# A nanobody interface with a DUF3304 domain-containing protein

The starting design is a nanobody (VHH) of 126 residues, modelled against a DUF3304 domain-containing protein from Gammaproteobacteria.

Target sequence: MFNIGFVLYTPGDEPGSLNAKWCHPFFSKGVYGTGKATGGPAQGYTGTYQIRYFDKGGAEVGGFELEIKKVGDYYELAWIDNGEIMDRGIGMEVAEGLAAGWRRVSDTPPQTFETQE

Starting design: QVQLVESGGGLVQAGGSLRLSCAVSGRILLIYAIGWFRQAPGKEREFVAGISWYGDETYVADSAKGRFTISRDNAKNSVYLQMDSLKPEDTALYYCAAKVSYRDKGYSDVSAYSYWGQGTQVTVSS

Numbering runs sequentially along each chain rather than following an antibody scheme, and all mutations are in the binder. Every structure and every effect on binding described here is computed, not measured.

The binder's CDR1 pairs backbone to backbone with the target strand at Val61, and its Leu29 sits among target Trp22, Phe27, Tyr53, Val61, Gly62 and Phe64. CDR2 lays Trp53 and Tyr54 against the surface around target Phe27, while CDR3 reaches target Glu84, Val105 and Asp107. Each new design is made from the best so far, the incumbent, and compared with it.

## The CDR1 edge and the CDR2 aromatic contact

R27G/Y107F changes binder Arg27, which forms a salt bridge with target Glu60, and Tyr107, which rests against target Phe113. The predicted binding outlook is strongly negative, and the starting design stays. The model cannot place the binder reliably. Losing the salt bridge and loosening CDR1 with glycine may be responsible, but the mutations are not tested separately.

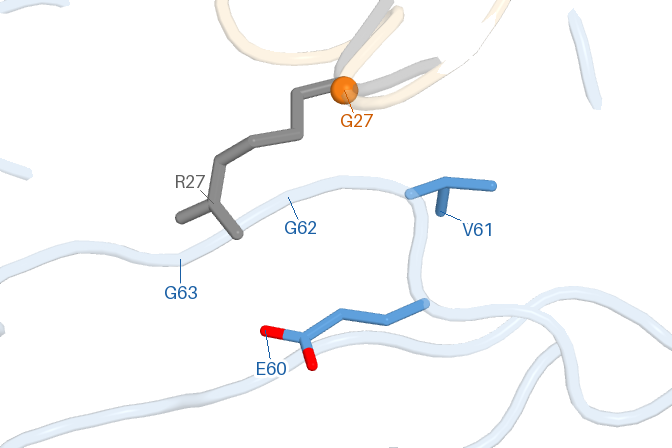
R27G near target Glu60, Val61, Gly62 and Gly63, with the old side chain in gray, the new one in orange and target residues in blue. These views use one predicted model apiece and draw its polar contacts as dashes; a bond that most other predictions lack is treated as absent in the text.

Y54F removes the hydroxyl from binder Tyr54, which contacts target His24, Phe27, Trp102 and Arg104 and hydrogen-bonds to Arg104. For predicted binding, the mutation is beneficial, and this design becomes the incumbent. Phe54 gives up that bond but keeps the ring contacts and a backbone hydrogen bond to target Asn3. The largely aromatic site probably rewards the ring more than a polar group that must shed water to enter.

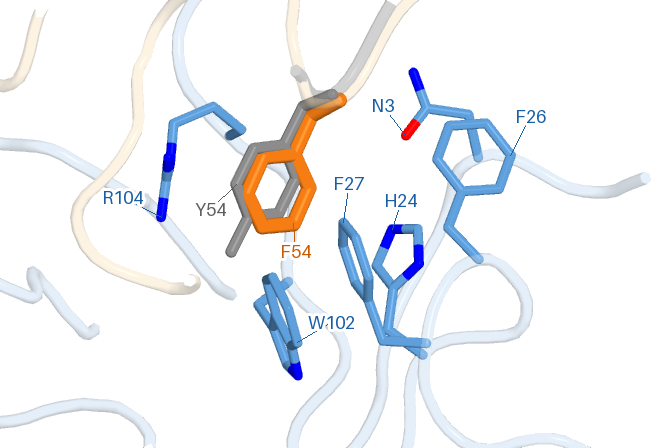
Y54F among target Asn3, His24, Phe27, Trp102 and Arg104.

F54P replaces that same ring, which lies against the target's aromatic patch. Modelled binding is greatly reduced, so Phe54 is kept. No dependable binding position emerges. Proline has no aromatic surface and restricts the backbone, which could disturb the whole CDR2 turn.

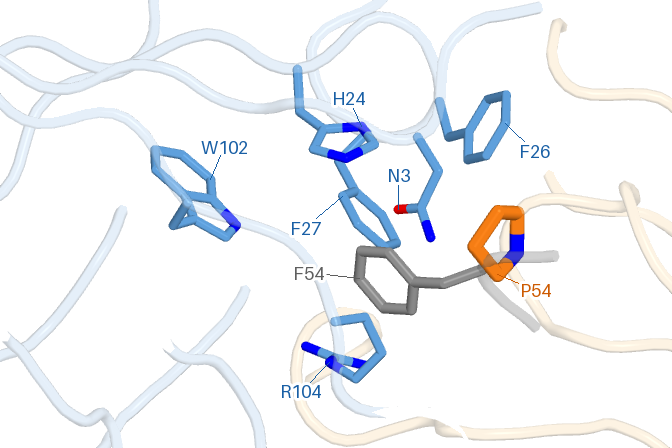
F54P with target Asn3, His24, Phe27, Trp102 and Arg104.

## The surface around target Asp81, Glu84 and Asp107

L30N/E57R alters binder Leu30, which touches target Phe64 and Asp81, and Glu57, which hydrogen-bonds to target Thr108 but lies near the like-charged Asp107. According to the model, the pair greatly increases binding, and both mutations carry forward. Asn30 stays against target Phe64 and adds hydrogen bonds to Asp81 and the Gly63 backbone. Arg57 forms a salt bridge with target Asp107. Both seem to match the local polarity better, although their shares of the gain are unknown.

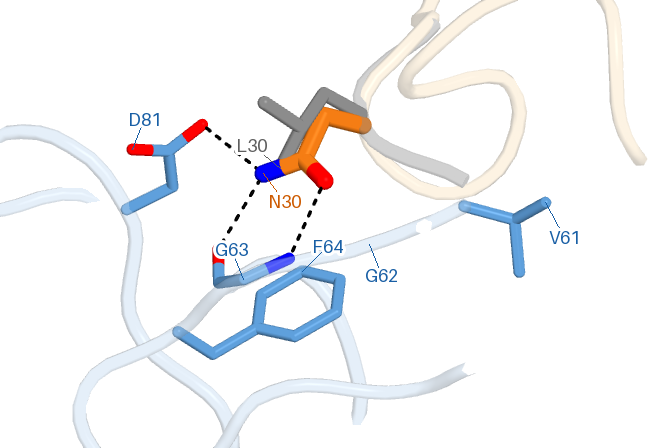
L30N beside target Gly63, Phe64 and Asp81.

I31Y enlarges binder Ile31, whose contact is a backbone hydrogen bond to target Arg104. The computed outlook is negative, and the design is dropped. Tyr31 keeps that bond and adds nothing of its own. Elsewhere contacts shift: some are gained, but binder Leu29 loses target Tyr53, and Phe54 loses target Phe27 and its bond to Asn3. The larger ring may be displacing neighboring loops.

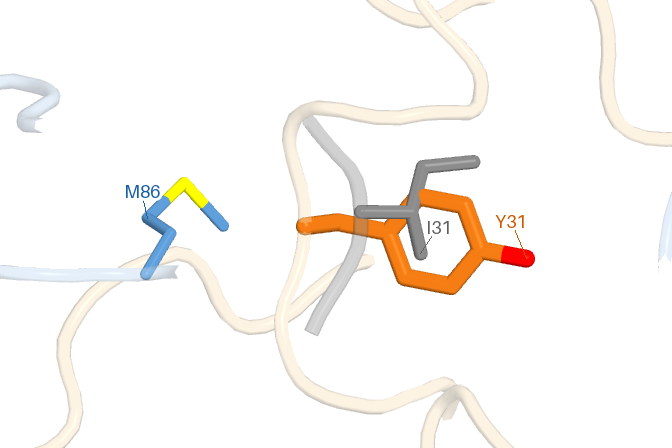
I31Y near target Met86.

Y102K/Y107I changes binder Tyr102, which in the incumbent leans on target Glu84 and bonds to it through the backbone, and Tyr107, which now hydrogen-bonds to target Asp107. For predicted binding, the pair is inconsequential and is not retained. Lys102 keeps the backbone bond and touches target Val105, while Ile107 has no lasting contact. Neither tyrosine side chain appears essential here.

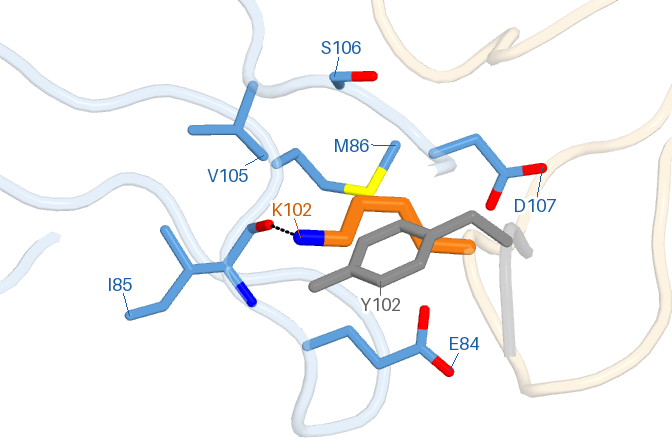
Y102K with target Glu84, Met86, Val105 and Asp107.

G55E/Y102K combines the same replacement of Tyr102 with a change at binder Gly55, which only grazes target Asn3. Modelled binding is essentially unchanged, and the incumbent stands. Lys102 behaves as before. Glu55 gains a hydrogen bond to target Ser106 but brings its charge close to Asp107, so the two effects may cancel.

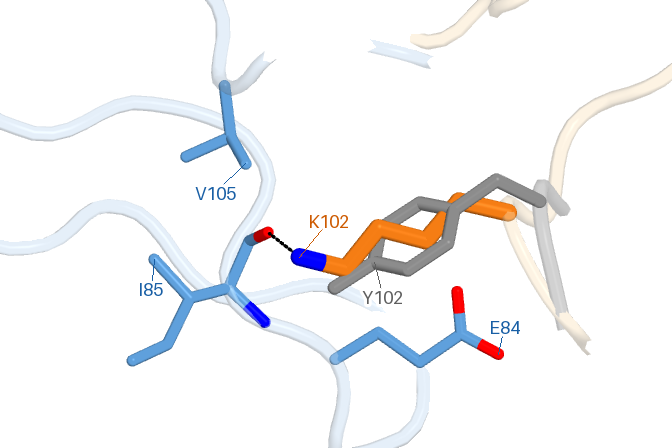
Y102K near target Glu84, Ile85 and Val105.

Y102K alone tests the tyrosine beside target Glu84. According to the model, it leaves binding about the same, and it is not adopted. Lysine trades side-chain contact with target Glu84 for contact with Val105, apparently an even exchange. Despite its charge, it forms no salt bridge.

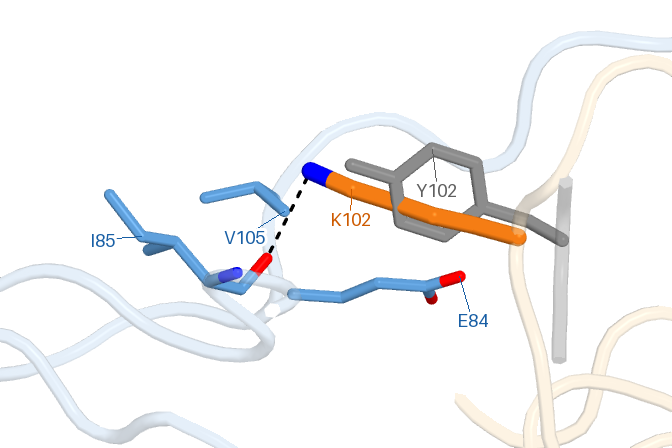
The single mutation Y102K with target Glu84, Ile85 and Val105.

Y32E/G55E/V100T/Y102K revisits binder Gly55 and Tyr102 and adds two sites. Tyr32 lies against target Asp107 and hydrogen-bonds to its backbone, and Val100 brushes target Met86. The predicted outlook is positive, and all four mutations enter the incumbent.

Glu32 forms a salt bridge with target Arg104, and Glu55 bonds to target Ser106, though both sit near the negative Asp107. Lys102 now also reaches target Met86 and the Val105 backbone, while Thr100 makes only faint contact. Since G55E/Y102K was neutral, the gain probably needs Y32E, V100T or both. The new salt bridge is a plausible cause but is not isolated.

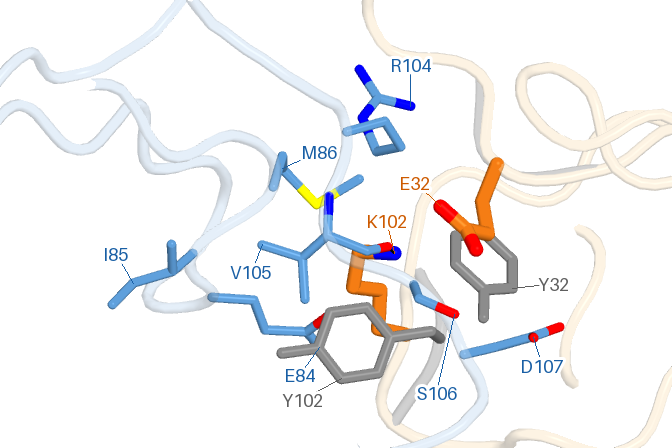
Y102K and Y32E with target Glu84, Met86, Arg104, Val105 and Asp107.

## The aromatic surface and the CDR3 contacts

W53M/F54A/S101H/Y107N replaces binder Trp53 and Phe54, both against target Phe27, along with Ser101 and Tyr107, which hydrogen-bond to target Glu84 and Asp107, respectively. For computed binding, the set is harmful and is discarded. Met53 and Ala54 abandon most of the aromatic patch, and both CDR3 hydrogen bonds disappear. The salt bridges from binder Glu32 and Arg103 also break. Reduced aromatic packing likely contributes, but the losses are too widespread to assign.

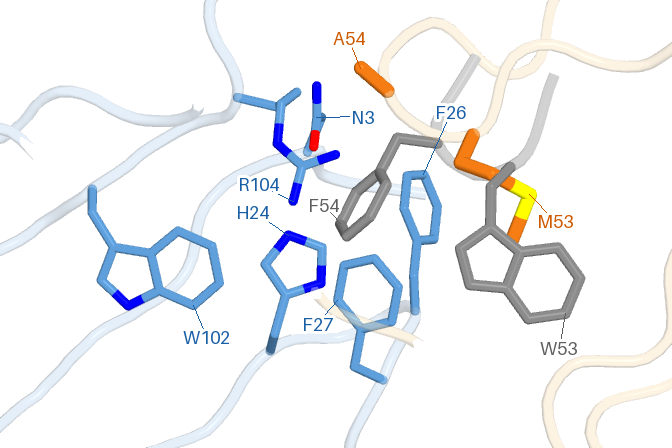
F54A and W53M with target His24, Phe26, Phe27, Trp102 and Arg104.

R27L/I28A/S101R/R103L changes binder Arg27 and Arg103, which form salt bridges with target Glu60 and Glu84, respectively. It also changes Ile28, against target Val61, and Ser101, bonded to target Glu84. Predicted binding falls sharply, and the incumbent remains. The leucines touch the glutamates without pairing with their charges, and Ala28 keeps only the backbone bond. Arg101 gains contacts, including bonds to the backbone of target Ile85 and Val105, but these apparently cannot offset the losses.

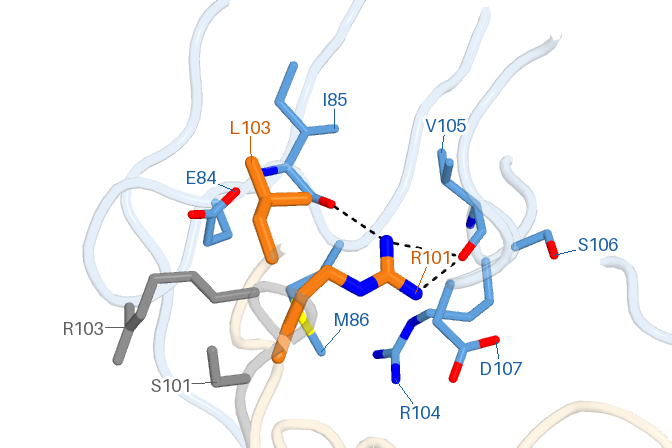
S101R and R103L with target Glu84, Ile85, Met86, Val105 and Asp107.

L29F/T100V enlarges binder Leu29, in the hydrophobic pocket around target Trp22 and Phe64, and reverts Thr100, which skims target Asp81 and Met86. According to the model, the pair decreases binding, so it is not kept. Phe29 retains most pocket contacts but loses target Gly62, and Val100 remains peripheral. The ring may fit less well than leucine, though the reversion could also matter.

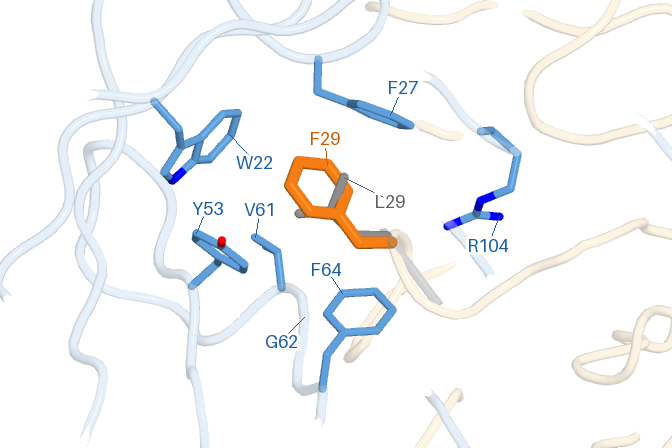
L29F among target Trp22, Phe27, Tyr53, Val61, Gly62 and Phe64.

N30G/K102Y alters binder Asn30, bonded to target Gly63 and Asp81, and Lys102, which contacts target Glu84, Met86 and Val105. The modelled outlook is strongly negative, and the design is set aside. Gly30 loses the asparagine's bonds. Tyr102 now hydrogen-bonds to target Arg104, while binder Glu32 loses its salt bridge to that residue and Glu55 its bond to target Ser106. The earlier neutrality of Y102K points toward N30G, but tyrosine may also conflict with the since-added Glu32.

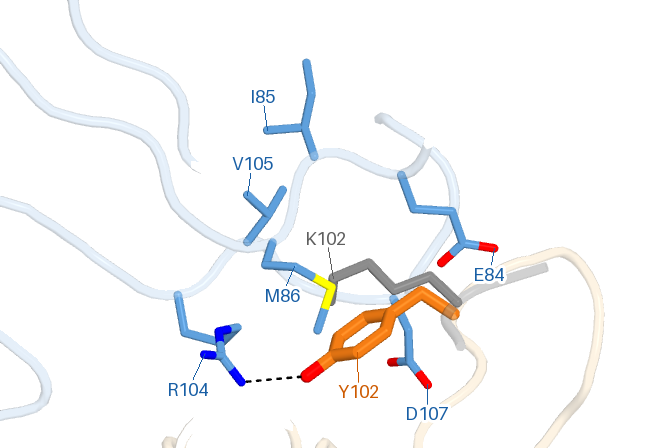
K102Y with target Glu84, Met86, Arg104 and Val105.

## The CDR2 rim and the CDR1 pocket

R57S removes the salt bridge between binder Arg57 and target Asp107. For predicted binding, it makes little difference, and Arg57 stays. Ser57 merely skims target Pro110, so the bridge appears dispensable. The earlier gain from L30N/E57R may therefore owe more to Asn30 or to removing the repulsive Glu57.

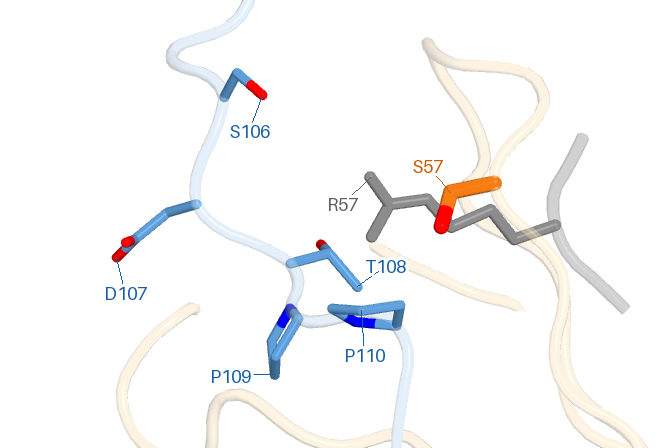
R57S near target Asp107, Thr108 and Pro110.

L29G/R57L removes the binder's pocket-filling Leu29 side chain and replaces Arg57, the partner of target Asp107. Computed binding is much weaker, and neither mutation is retained. Gly29 keeps its backbone bonds to target Val61 and Arg104 but leaves the pocket empty, while Leu57 grazes target Thr108. Because serine is tolerated at position 57, lost hydrophobic packing at position 29 is the likelier cause.

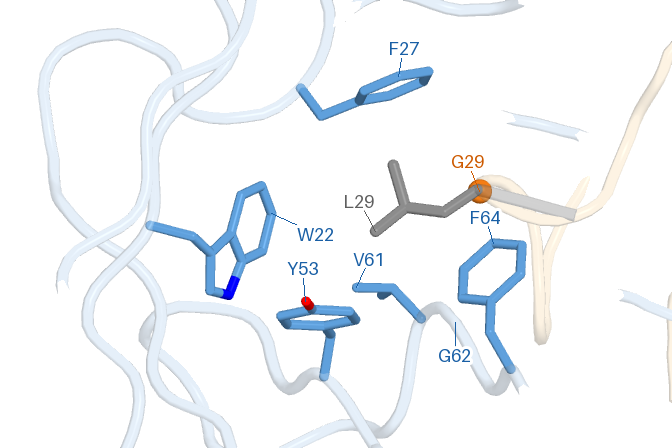
L29G among target Trp22, Phe27, Tyr53, Val61 and Phe64.

R27T/N30S/W53Y/R57K changes the binder's salt bridges to target Glu60 and Asp107, the Asn30 bonds to target Gly63 and Asp81, and the Trp53 ring against target Phe27. According to the model, the set greatly decreases binding, leaving the incumbent in place. Tyr53 preserves the ring contact, but neither Thr27 nor Lys57 forms a salt bridge. Ser30 seems too short to reproduce the asparagine's bonds. The CDR1 losses are the leading suspects, though neither is isolated.

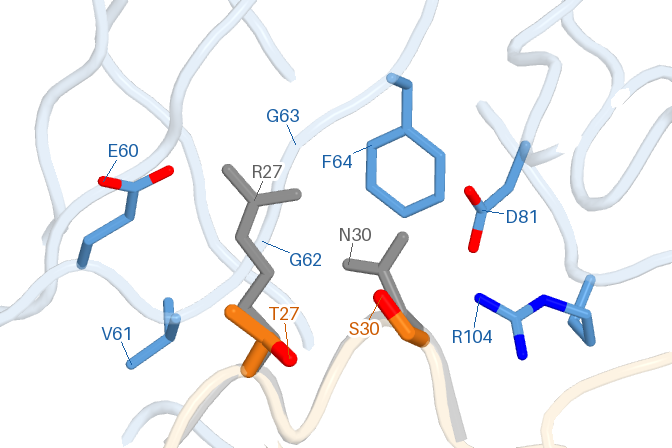
N30S and R27T with target Glu60, Val61, Gly63, Phe64 and Asp81.

L29F/D56E changes binder Leu29 in the pocket and Asp56, which has no persistent target contact. The predicted outlook is negative, and the design is not carried forward. Phe29 loses target Tyr53 and Gly62, while Glu56 just reaches target Phe26. Both designs containing L29F fare worse with different accompanying mutations, which suggests that the pocket prefers leucine's size and shape.

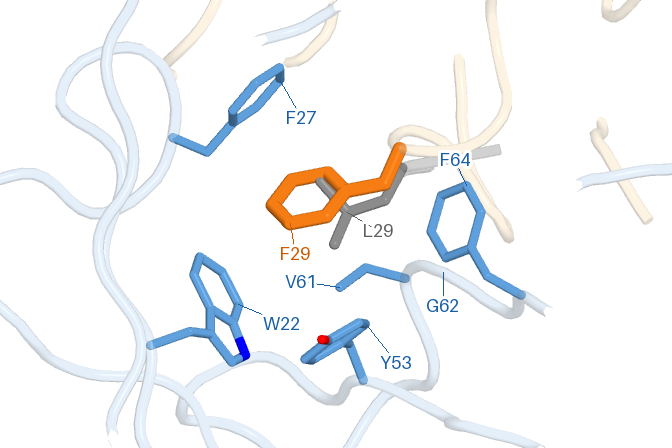
L29F with target Trp22, Phe27, Tyr53, Gly62 and Phe64.

## The complete interface

The best design overall carries L30N/Y32E/Y54F/G55E/E57R/V100T/Y102K. It is predicted to bind far better than the starting design, and its interface is modelled with confidence.

Best design: QVQLVESGGGLVQAGGSLRLSCAVSGRILNIEAIGWFRQAPGKEREFVAGISWFEDRTYVADSAKGRFTISRDNAKNSVYLQMDSLKPEDTALYYCAAKTSKRDKGYSDVSAYSYWGQGTQVTVSS

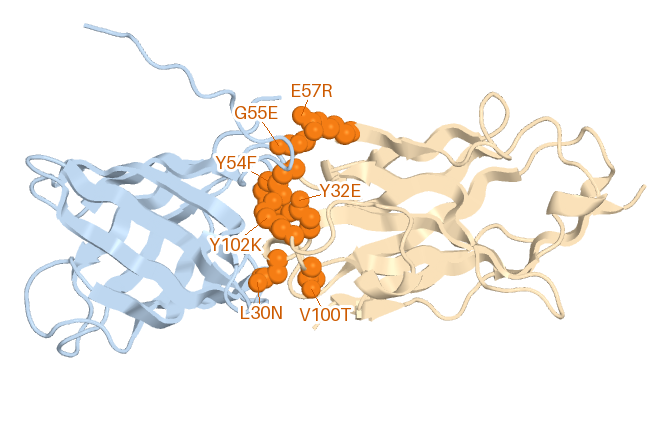
The whole complex, with the target in pale blue, the binder in pale orange and side chains that differ from the start as orange spheres.

The predictions favor a CDR1 that pairs with the target strand at Val61 and fills the neighboring hydrophobic pocket with Leu29. Binder position 30 appears to need a polar side chain long enough to reach target Asp81 and the Gly63 backbone, as asparagine does. In CDR2, phenylalanine at position 54 suits the patch around target His24, Phe27 and Trp102 better than tyrosine.

Around this core, the favored design pairs binder Arg27 with target Glu60, Arg103 with target Glu84, and Glu32 with target Arg104, although the evidence for each comes from combined mutations. Binder position 57 accepts arginine or serine, and position 102 accepted tyrosine or lysine before Glu32 and its accompanying mutations were added.

The predictions argue against tyrosine at binder position 31 and proline at 54. Less directly, they disfavor glycine or phenylalanine at 29, shortening Asn30, stripping the CDR2 rings, and removing the arginines that face the target's glutamates.